The target is ribosome-binding factor A from Bacillota, a bacterial protein that helps the small ribosomal subunit mature. The site combines its N-terminal segment and adjoining helix with two loops.

Target sequence: MGIRQEKINEQTQRELNEIIRSVKDYRITSVLFNITAARVSKDLSVAKIYYSALPTGKNAVDIKEINKGLVSANGYIRSELAKRLNLRITPKLTFEFDNTVEKAMHIEKVLKEIDDESINKQNS

The starting binder is an antibody Fv: VH: QVKLVQSGAEVKKPGASVKVSCKASGYTFTDNDIAWVRQAPGQGLEWIGEINPYNGNANYAQKFQGRATMTADTSTSTVYMELSSLRSEDTAVYYCARIGDDKQGMDVWGQGTTVTVSS VL: DIQMTQSPSSLSASVGDRVTITCQASQDISGYLNWYQQKPGKAPKLLIYYADSLESGVPSRFSGSGSGTDYTFTISSLQPEDIATYYCQQMVYTPVTFGGGTKVEIK

Predicted structure:
């Protein structure tokens, strides 16, 4: 992966986050969706795109349905990416769910609960 | 051994067209894209475009869009580049080059085809 | 278009000297930078691809380095057969672009 790929990966992630806002598939729009990383292959032929998804209101996260939405929108997303990056080869995109954000948010919640318990304990 | 062999020198008048051939051997022709690069006398290298011989798709530098046409004939393992509406500025050596397996670098070059455009 | 600026445009050195050529891209090309050698009357020959990878059969005195916009090509000990013009090339963005070349001569 090396430091050299960092710029292309960051550009790809940034542009995909902009593009995803224009995707209208309800399986994507019904959740809090974010591109968390992009890993573009050295030969530019493929890219693995990591995403997070969190529930909104009553809409639970269904990874299978989100992936179907991403497959359906893949041609549109890739076409928009080609326009924005001007790469000699526009990579084929595969999407993978990244649960790291959910884990990080859980850890922060647990740490806040510990802090609140410590404050209550001091008052007693 | 991988080789690219190009057609012979051409002398053309302004307004004519030229079609240069590039015959590949020693590898699976459809595995690698072929680029075309030219070099005017005493000048540097200029990319014209490239073609994917598997599906025939070509990309051209904007400068050559509409004047350059690349085609591939898989039955003869040959790529062609045609340049129309020739001008004296098109006088150059024209090279075909194979793009390597990592899709980086032009790892095998043809011997070059001199195209002279003069009245 | 990405402009590739090579320096110097020409140089003269003695056999055994270390020769260094630089190439600057007008924007970050993420290491997708190749180096070619061209002898008079001959086609270019790929020496180095992806900034620092030596093409098969190329002598180890040739090397490359760099990242981002700034790249360097080095001949560690110049030999008489290294008299040539050297070109850098970015091959990641369309159109593919070359540097202006560096002519290397022996004193």
């Amino acid at each position: 992966m090396g430091i050299r790929q960092e710029k292309i990966n960051e550009q790809t992630q940034r542009e995909l986050n902009e593009i995803i806002r224009s995707v209208k598939d309800y399986r994507i729009t019904s959740v809090l969706f974010n591109i968390t990383a992009a890993r573009v292959s050295k030969d530019l032929s493929v890219a693995k795109i990591y995403y997070s998804a969190l529930p909104t209101g009553k809409n639970a996260v269904d990874i299978k349905e989100i992936n179907k939405g991403l497959v359906s929108a893949n041609g549109y997303i890739r076409s928009e990416l080609a326009k924005r990056l001007n790469l000699r080869i526009t990579p084929k995109l595969t999407f993978e769910f990244d649960n790291t954000v959910e884990k990080a948010m859980h850890i922060e919640k647990v740490l806040k609960e510990i802090d609140d318990e410590s404050i209550n304990k001091q008052n007693s | 051994q991988v080789k690219l062999v190009q057609s012979g020198a051409e002398v053309k008048k302004p307004g004519a067209s030229v079609k240069v051939s590039c015959k590949a051997s020693g590898y699976t022709f459809t595995d690698n894209d072929i680029a075309w690069v030219r070099q005017a006398p005493g000048q540097g290298l200029e990319w014209i475009g490239e073609i994917n011989p598997y599906n025939g798709n070509a990309n051209y530098a904007q400068k050559f869009q509409g004047r350059a046409t690349m085609t591939a004939d898989t039955s003869t393992s040959t790529v062609y580049m045609e340049l129309s509406s020739l001008r004296s500025e098109d006088t150059a050596v024209y090279y075909c080059a194979r793009i390597g397996d990592d899709k980086q670098g032009m790892d095998v070059w043809g011997q070059g085809t001199t195209v002279t455009v003069s009245s | 278009d990405i402009q590739m600026t090579q320096s110097p445009s020409s140089l003269s050195a003695s056999v055994g000297d270390r020769v260094t050529i630089t190439c600057q891209a007008s924007q970050d090309i993420s290491g997708y930078l190749n180096w070619y050698q061209q002898k008079p009357g001959k086609a270019p020959k790929l020496l180095i691809y992806y900034a620092d990878s030596l093409e098969s059969g190329v002598p180890s005195r040739f090397s490359g380095s760099g990242s981002g916009t700034d790249y360097t090509f080095t001949i560690s000990s110049l030999q008489p057969e290294d008299i040539a013009t050297y070109y850098c090339q970015q091959m990641v963005y369309t159109p593919v672009t070359f540097g202006g070349g560096t002519k290397v001569e022996i004193k």

Computation, not experiment, underlies every structure and effect on binding described here. Numbering is sequential along each chain.

Initially, target Arg88 forms a salt bridge with heavy-chain Glu50 and hydrogen bonds with backbone from both CDR3 loops. Light-chain Tyr32 lies against target Ile8, Lys42 and Leu44, while light-chain Asp52 pairs with target Arg4. Each candidate is made from the running best, which only an improvement replaces.

With light-chain Tyr50 to Phe and Ala51 to Gly, estimated affinity is far below the starting design's. Tyr50 had contacted target Arg4 and Lys42, and Ala51 had grazed Arg4. The candidate has no reliable pose; the missing hydroxyl, a more flexible backbone or both may be responsible.

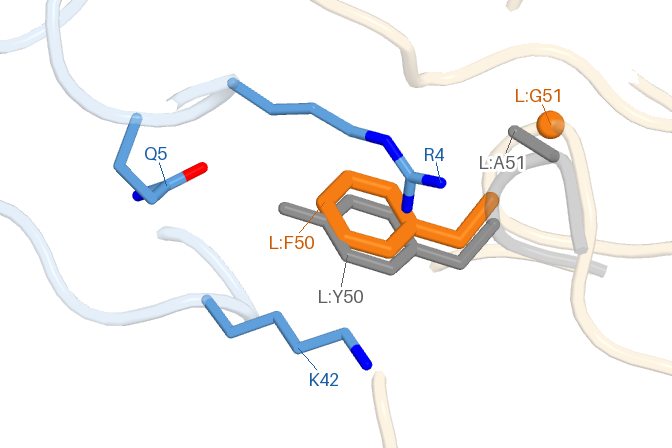
Light-chain Tyr50 to Phe and Ala51 to Gly near target Arg4, Gln5 and Lys42, with old side chains gray, new ones orange and target residues blue. These views use one predicted model apiece and draw its polar contacts as dashes; the text follows the consensus of the predictions, so the two can differ.

The complex bearing light-chain Tyr93 to Gln is likely much looser, and its geometry is uncertain. Tyrosine hydrogen-bonds to target Gln11 and rests against Leu87. Glutamine can also hydrogen-bond but probably cannot replace the ring's nonpolar surface.

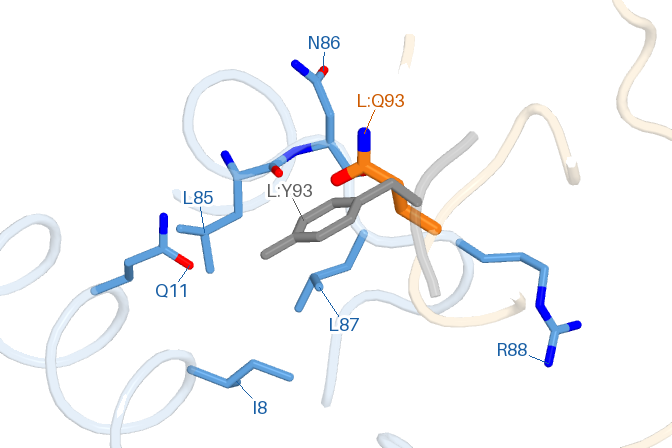
Light-chain Tyr93 to Gln, overlaid on the earlier pose, near target Gln11 and Leu87.

Light-chain Ser30 to Val has a strongly unfavorable predicted effect, leaving no dependable pose. Serine hydrogen-bonds to the backbone of target Arg4 and touches Ile8. Valine lacks the hydroxyl, and its branch may crowd the helix.

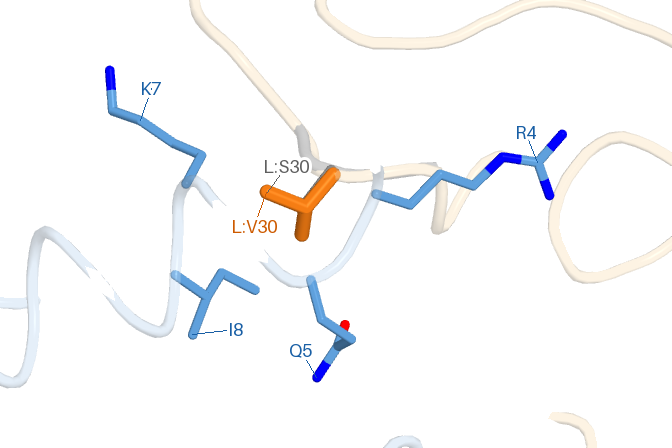
Light-chain Ser30 to Val, overlaid on the earlier pose, near target Arg4 and Ile8.

With light-chain Val92 to Leu, the modelled interaction gains strength. The backbone hydrogen bond to target Arg88 persists, and the longer side chain now reaches target Ile8, Leu44 and Leu87. Covering this hydrophobic patch plausibly explains the gain, and the mutation is carried forward.

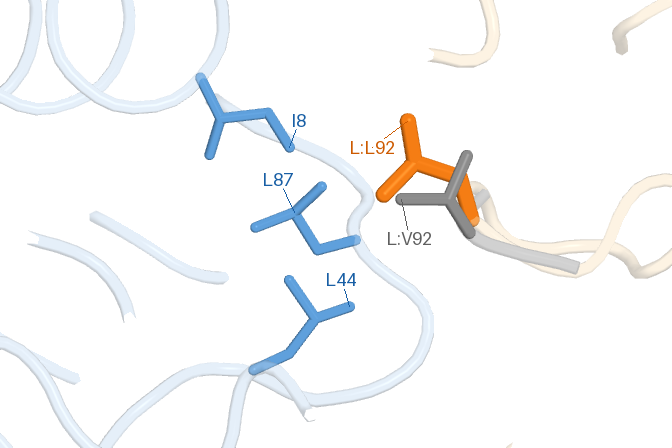
Light-chain Val92 to Leu beside target Ile8, Leu44 and Leu87.

For light-chain Tyr32 to Leu and Tyr50 to Met, we'd expect far weaker binding than the running best's. Both rings had contacted target Lys42, and Tyr32 had hydrogen-bonded to its backbone and to target Gln5. Leucine's side chain cannot supply those bonds, but the candidate cannot be placed confidently, and neither mutation can be blamed alone.

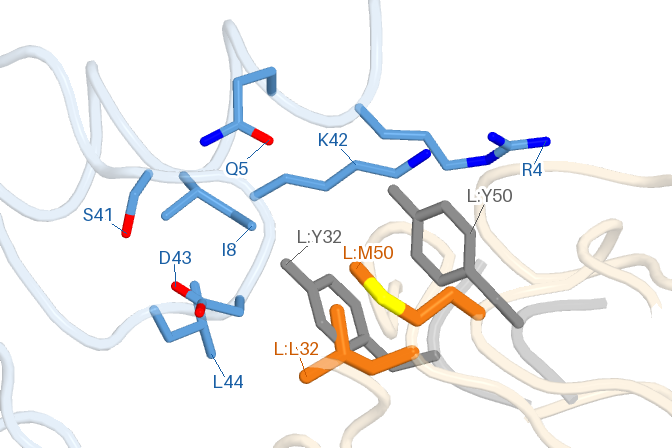
Light-chain Tyr32 to Leu and Tyr50 to Met near target Arg4, Gln5 and Lys42.

Heavy-chain Asp102 to Lys with light-chain Thr94 to Asp makes for a much worse predicted binder, without a settled pose. Asp102 had only brushed target Asp43, whereas Thr94 had held target Asn86 through packing and a backbone hydrogen bond. A carboxylate may be costly in that close contact, though the heavy-chain charge reversal could also matter.

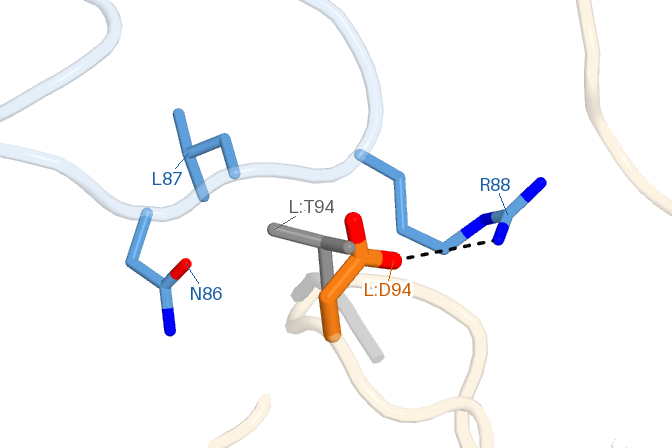
Light-chain Thr94 to Asp beside target Asn86, Leu87 and Arg88.

The affinity of the light-chain Tyr50 to Thr candidate is estimated to be close to the running best's. Threonine meets target Ile3 in place of Arg4 and Lys42. New hydrogen bonds to the target backbone elsewhere perhaps offset the loss of light-chain Asp52's salt bridge. The running best stands.

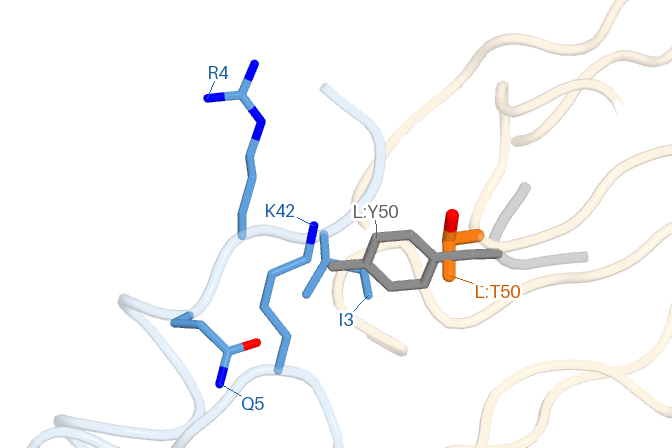
Light-chain Tyr50 to Thr near target Ile3, Arg4 and Lys42.

With light-chain Tyr32 to Phe and Leu92 to Lys, the complex is likely far looser, and no trustworthy pose emerges. One mutation removes a hydrogen-bonding hydroxyl, and the other puts a charge where leucine met the hydrophobic patch. Either could be damaging.

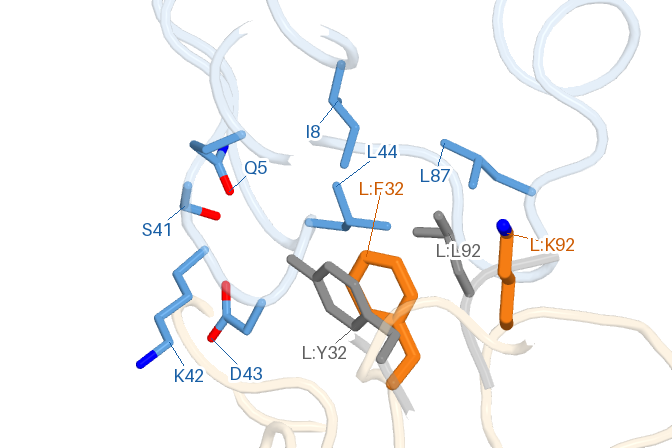
Light-chain Tyr32 to Phe and Leu92 to Lys near target Gln5, Ile8, Leu44 and Leu87.

Pairing heavy-chain Asp101 to Ser with light-chain Tyr50 to Thr has a favorable predicted effect, and both are kept. Thr50 lies against target Met1 and Ile3 and forms a backbone hydrogen bond with Gly2. Light-chain Asp52 trades its salt bridge for a bond to the same glycine. Since Thr50 alone is neutral, Ser101 appears to help in this setting, presumably indirectly, as neither it nor the aspartate makes lasting target contact.

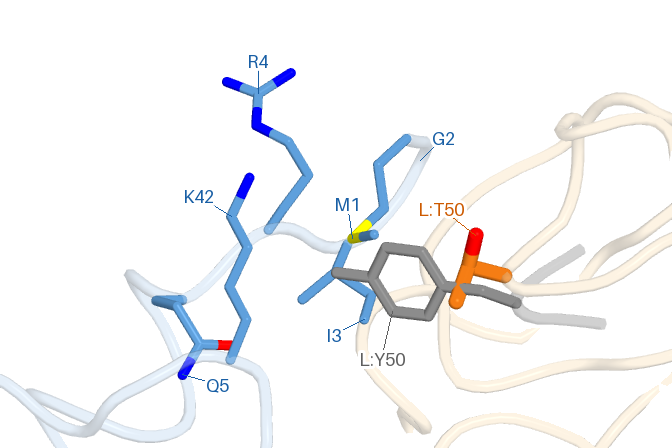
Light-chain Tyr50 to Thr beside target Met1, Gly2 and Ile3.

With heavy-chain Asp102 to Arg and light-chain Ser53 to Phe, the computed interaction loses much of its strength. Both original residues had skimmed target Met1, and neither replacement makes steady contact. Heavy-chain Gln104 also takes over from Lys103 at target Asp43 and Arg88. These changes do not clearly explain so large a loss.

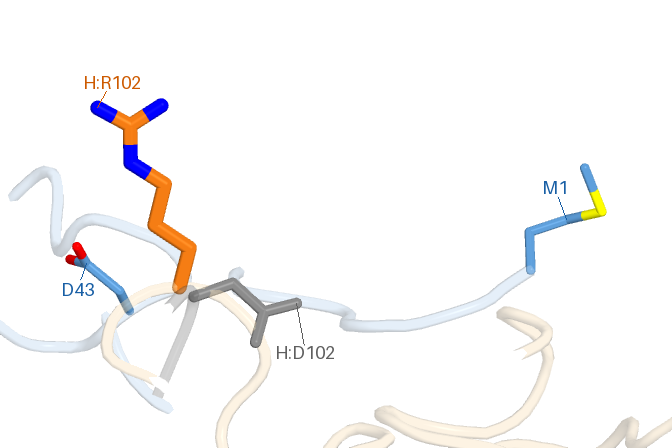
Heavy-chain Asp102 to Arg near target Met1 and Asp43.

For light-chain Leu92 to Trp and Tyr93 to Val, we'd expect much weaker binding. The binder adopts a different pose, with Trp92 at target Ser41 and Val46, and Val93 at target Asp43. Their former bonds to target Arg88 and Gln11 disappear, perhaps because tryptophan is too bulky, valine too short, or both.

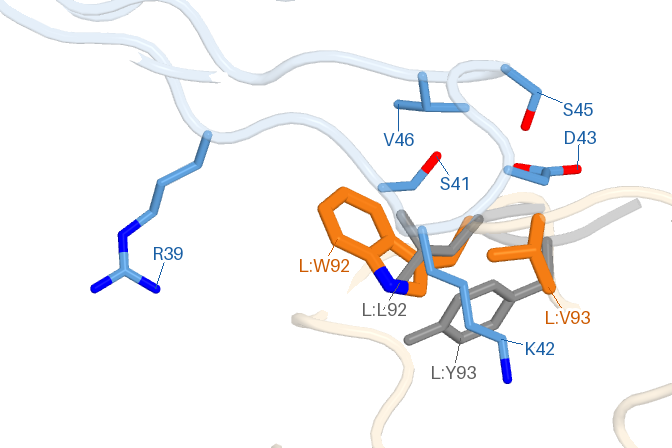
Light-chain Leu92 to Trp and Tyr93 to Val near target Ser41, Asp43 and Val46, with the old binder overlaid on the new pose.

Heavy-chain Gly100 to Ser with light-chain Thr50 to Tyr makes for a worse predicted binder. The pose shifts, and tyrosine leaves the target's first three residues for its Arg4, Gln5 and Lys42. Heavy-chain position 100 has no stable contact either way, but losing glycine could alter the loop's shape.

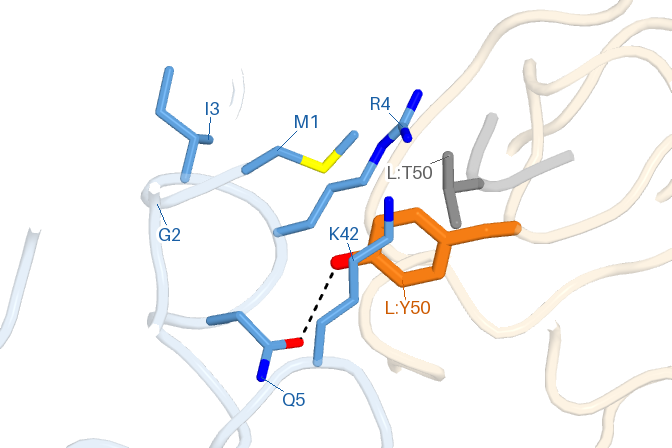
Light-chain Thr50 to Tyr near target Met1 through Gln5 and Lys42.

With heavy-chain Asn57 to Asp and Gly105 to Ala, affinity is estimated to exceed the running best's, and both mutations are retained. Neither position steadily touches the target, before or after. Heavy-chain Gln104 replaces Lys103 at target Asp43 and Arg88, but that exchange also occurs in losing candidates, so the contacts leave the gain unexplained.

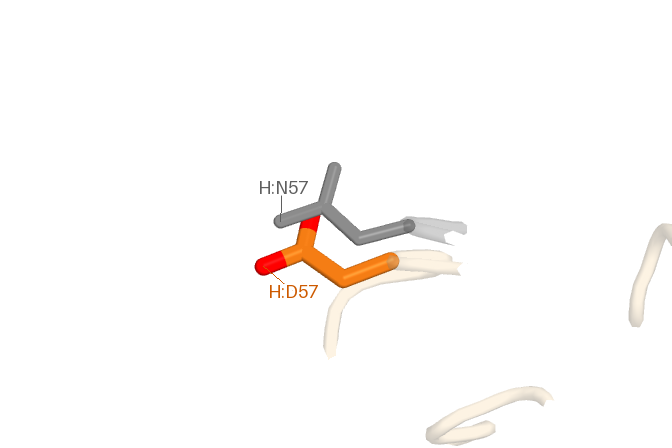
Heavy-chain Asn57 to Asp, with no target residue close enough to draw.

The complex bearing heavy-chain Asn59 to Leu and Ile99 to Leu is likely looser. Leu59 presses against target Arg88, which asparagine only grazed, while position 99 stays marginal. Despite the added packing, losing a polar neighbor of the arginine or reshaping CDR-H3 may carry a cost.

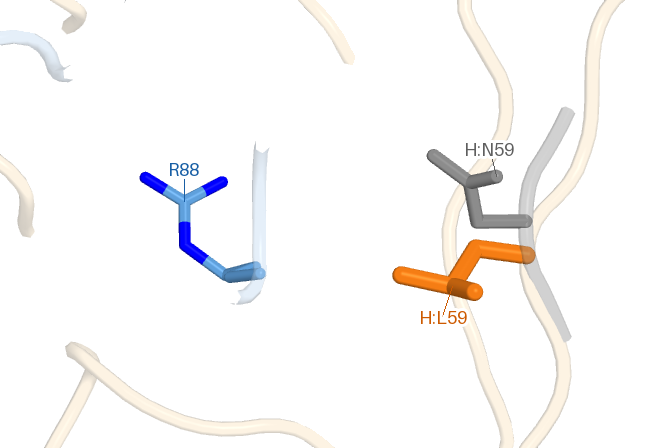
Heavy-chain Asn59 to Leu beside target Arg88.

The predicted effect of light-chain Thr50 to Met with Asp52 to Pro is unfavorable. Methionine turns to target Arg4 and Lys42, and proline makes no sustained contact. Both positions lose their hydrogen bonds to target Gly2, which probably loosens the hold on the N-terminus.

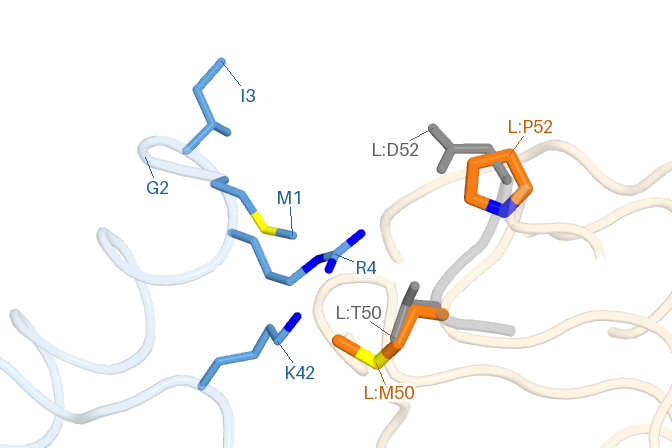
Light-chain Thr50 to Met and Asp52 to Pro near target Gly2, Arg4 and Lys42.

With light-chain Asp28 to Gly and Tyr32 to Gly, the modelled interaction weakens sharply. Position 28 loses target Lys7, and Tyr32's network of packing and hydrogen bonds dwindles to a faint touch on target Ile3. The missing ring is a plausible cause, though its share is not isolated.

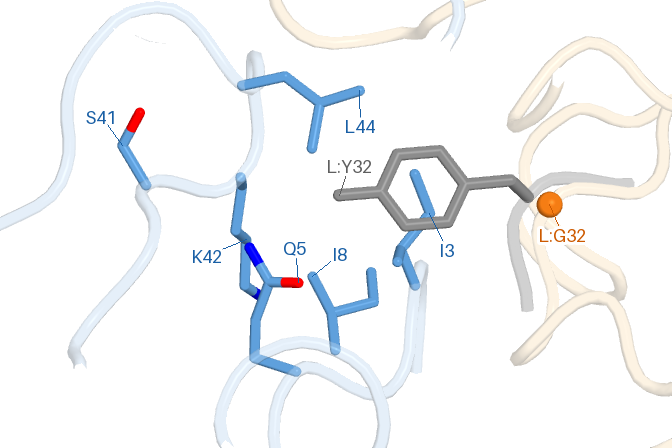
Light-chain Tyr32 to Gly near target Ile3, Gln5, Ile8, Lys42 and Leu44.

For light-chain Gly31 to Ile and Ser53 to Thr, we'd expect far weaker binding. Gly31 had lightly contacted target Gly2 and Ile3; isoleucine instead meets Arg4 and Lys42, while position 53 loses its slight contact with target Met1. Light-chain Tyr32 and Thr50 also lose N-terminal contacts, suggesting that added bulk displaces this segment.

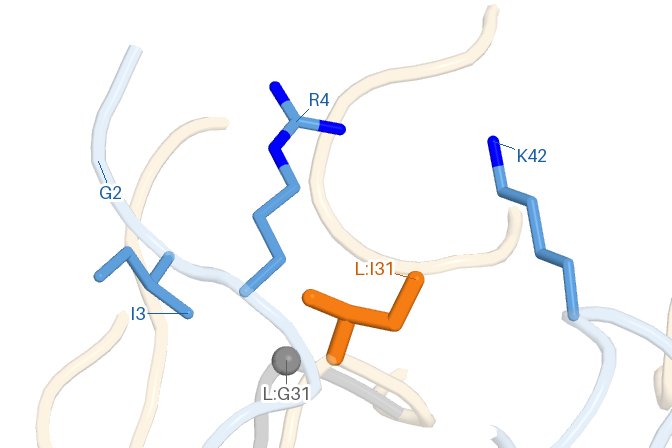
Light-chain Gly31 to Ile near target Gly2, Ile3, Arg4 and Lys42.

The best design overall carries light-chain Tyr50 to Thr and Val92 to Leu, with heavy-chain Asn57 to Asp, Asp101 to Ser and Gly105 to Ala. It is predicted to bind far better than the start, through a confidently modelled interface.

Final sequence: VH: QVKLVQSGAEVKKPGASVKVSCKASGYTFTDNDIAWVRQAPGQGLEWIGEINPYNGDANYAQKFQGRATMTADTSTSTVYMELSSLRSEDTAVYYCARIGSDKQAMDVWGQGTTVTVSS VL: DIQMTQSPSSLSASVGDRVTITCQASQDISGYLNWYQQKPGKAPKLLIYTADSLESGVPSRFSGSGSGTDYTFTISSLQPEDIATYYCQQMLYTPVTFGGGTKVEIK

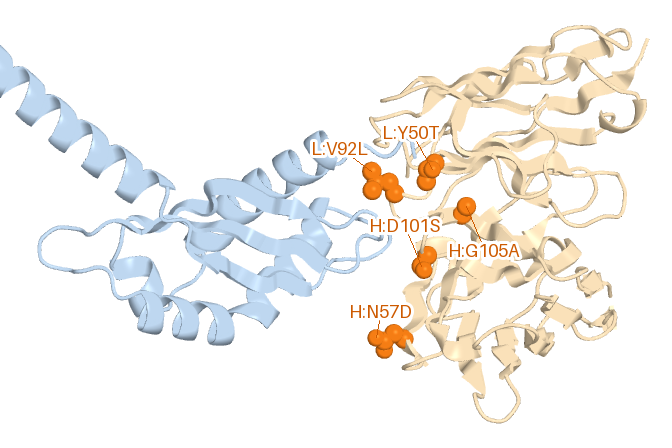
The final complex, with the target pale blue, the binder pale orange and side chains that differ from the start as orange spheres.

The predictions favor an interface carried largely by the light chain: leucine at 92 for the target's hydrophobic patch, and tyrosines at 32 and 93 that combine packing with hydrogen bonds. The target's N-terminal segment suits compact light-chain residues, namely Ser30, Gly31, Thr50 and Asp52, although threonine brings no gain alone. Light-chain Thr94 holds target Asn86, while target Arg88 takes an acidic partner in heavy-chain Glu50, a polar one in heavy-chain Gln104, and packing from light-chain Met91 and Val96. Away from direct contact, heavy-chain Ser101 and the pair Asp57 and Ala105 are favored.

The predictions disfavor replacing either of those tyrosines, enlarging light-chain positions 30 or 31, putting charge or great bulk at light-chain 92, and making heavy-chain 102 basic. Most of these cautions come from paired mutations and remain tentative for any single residue.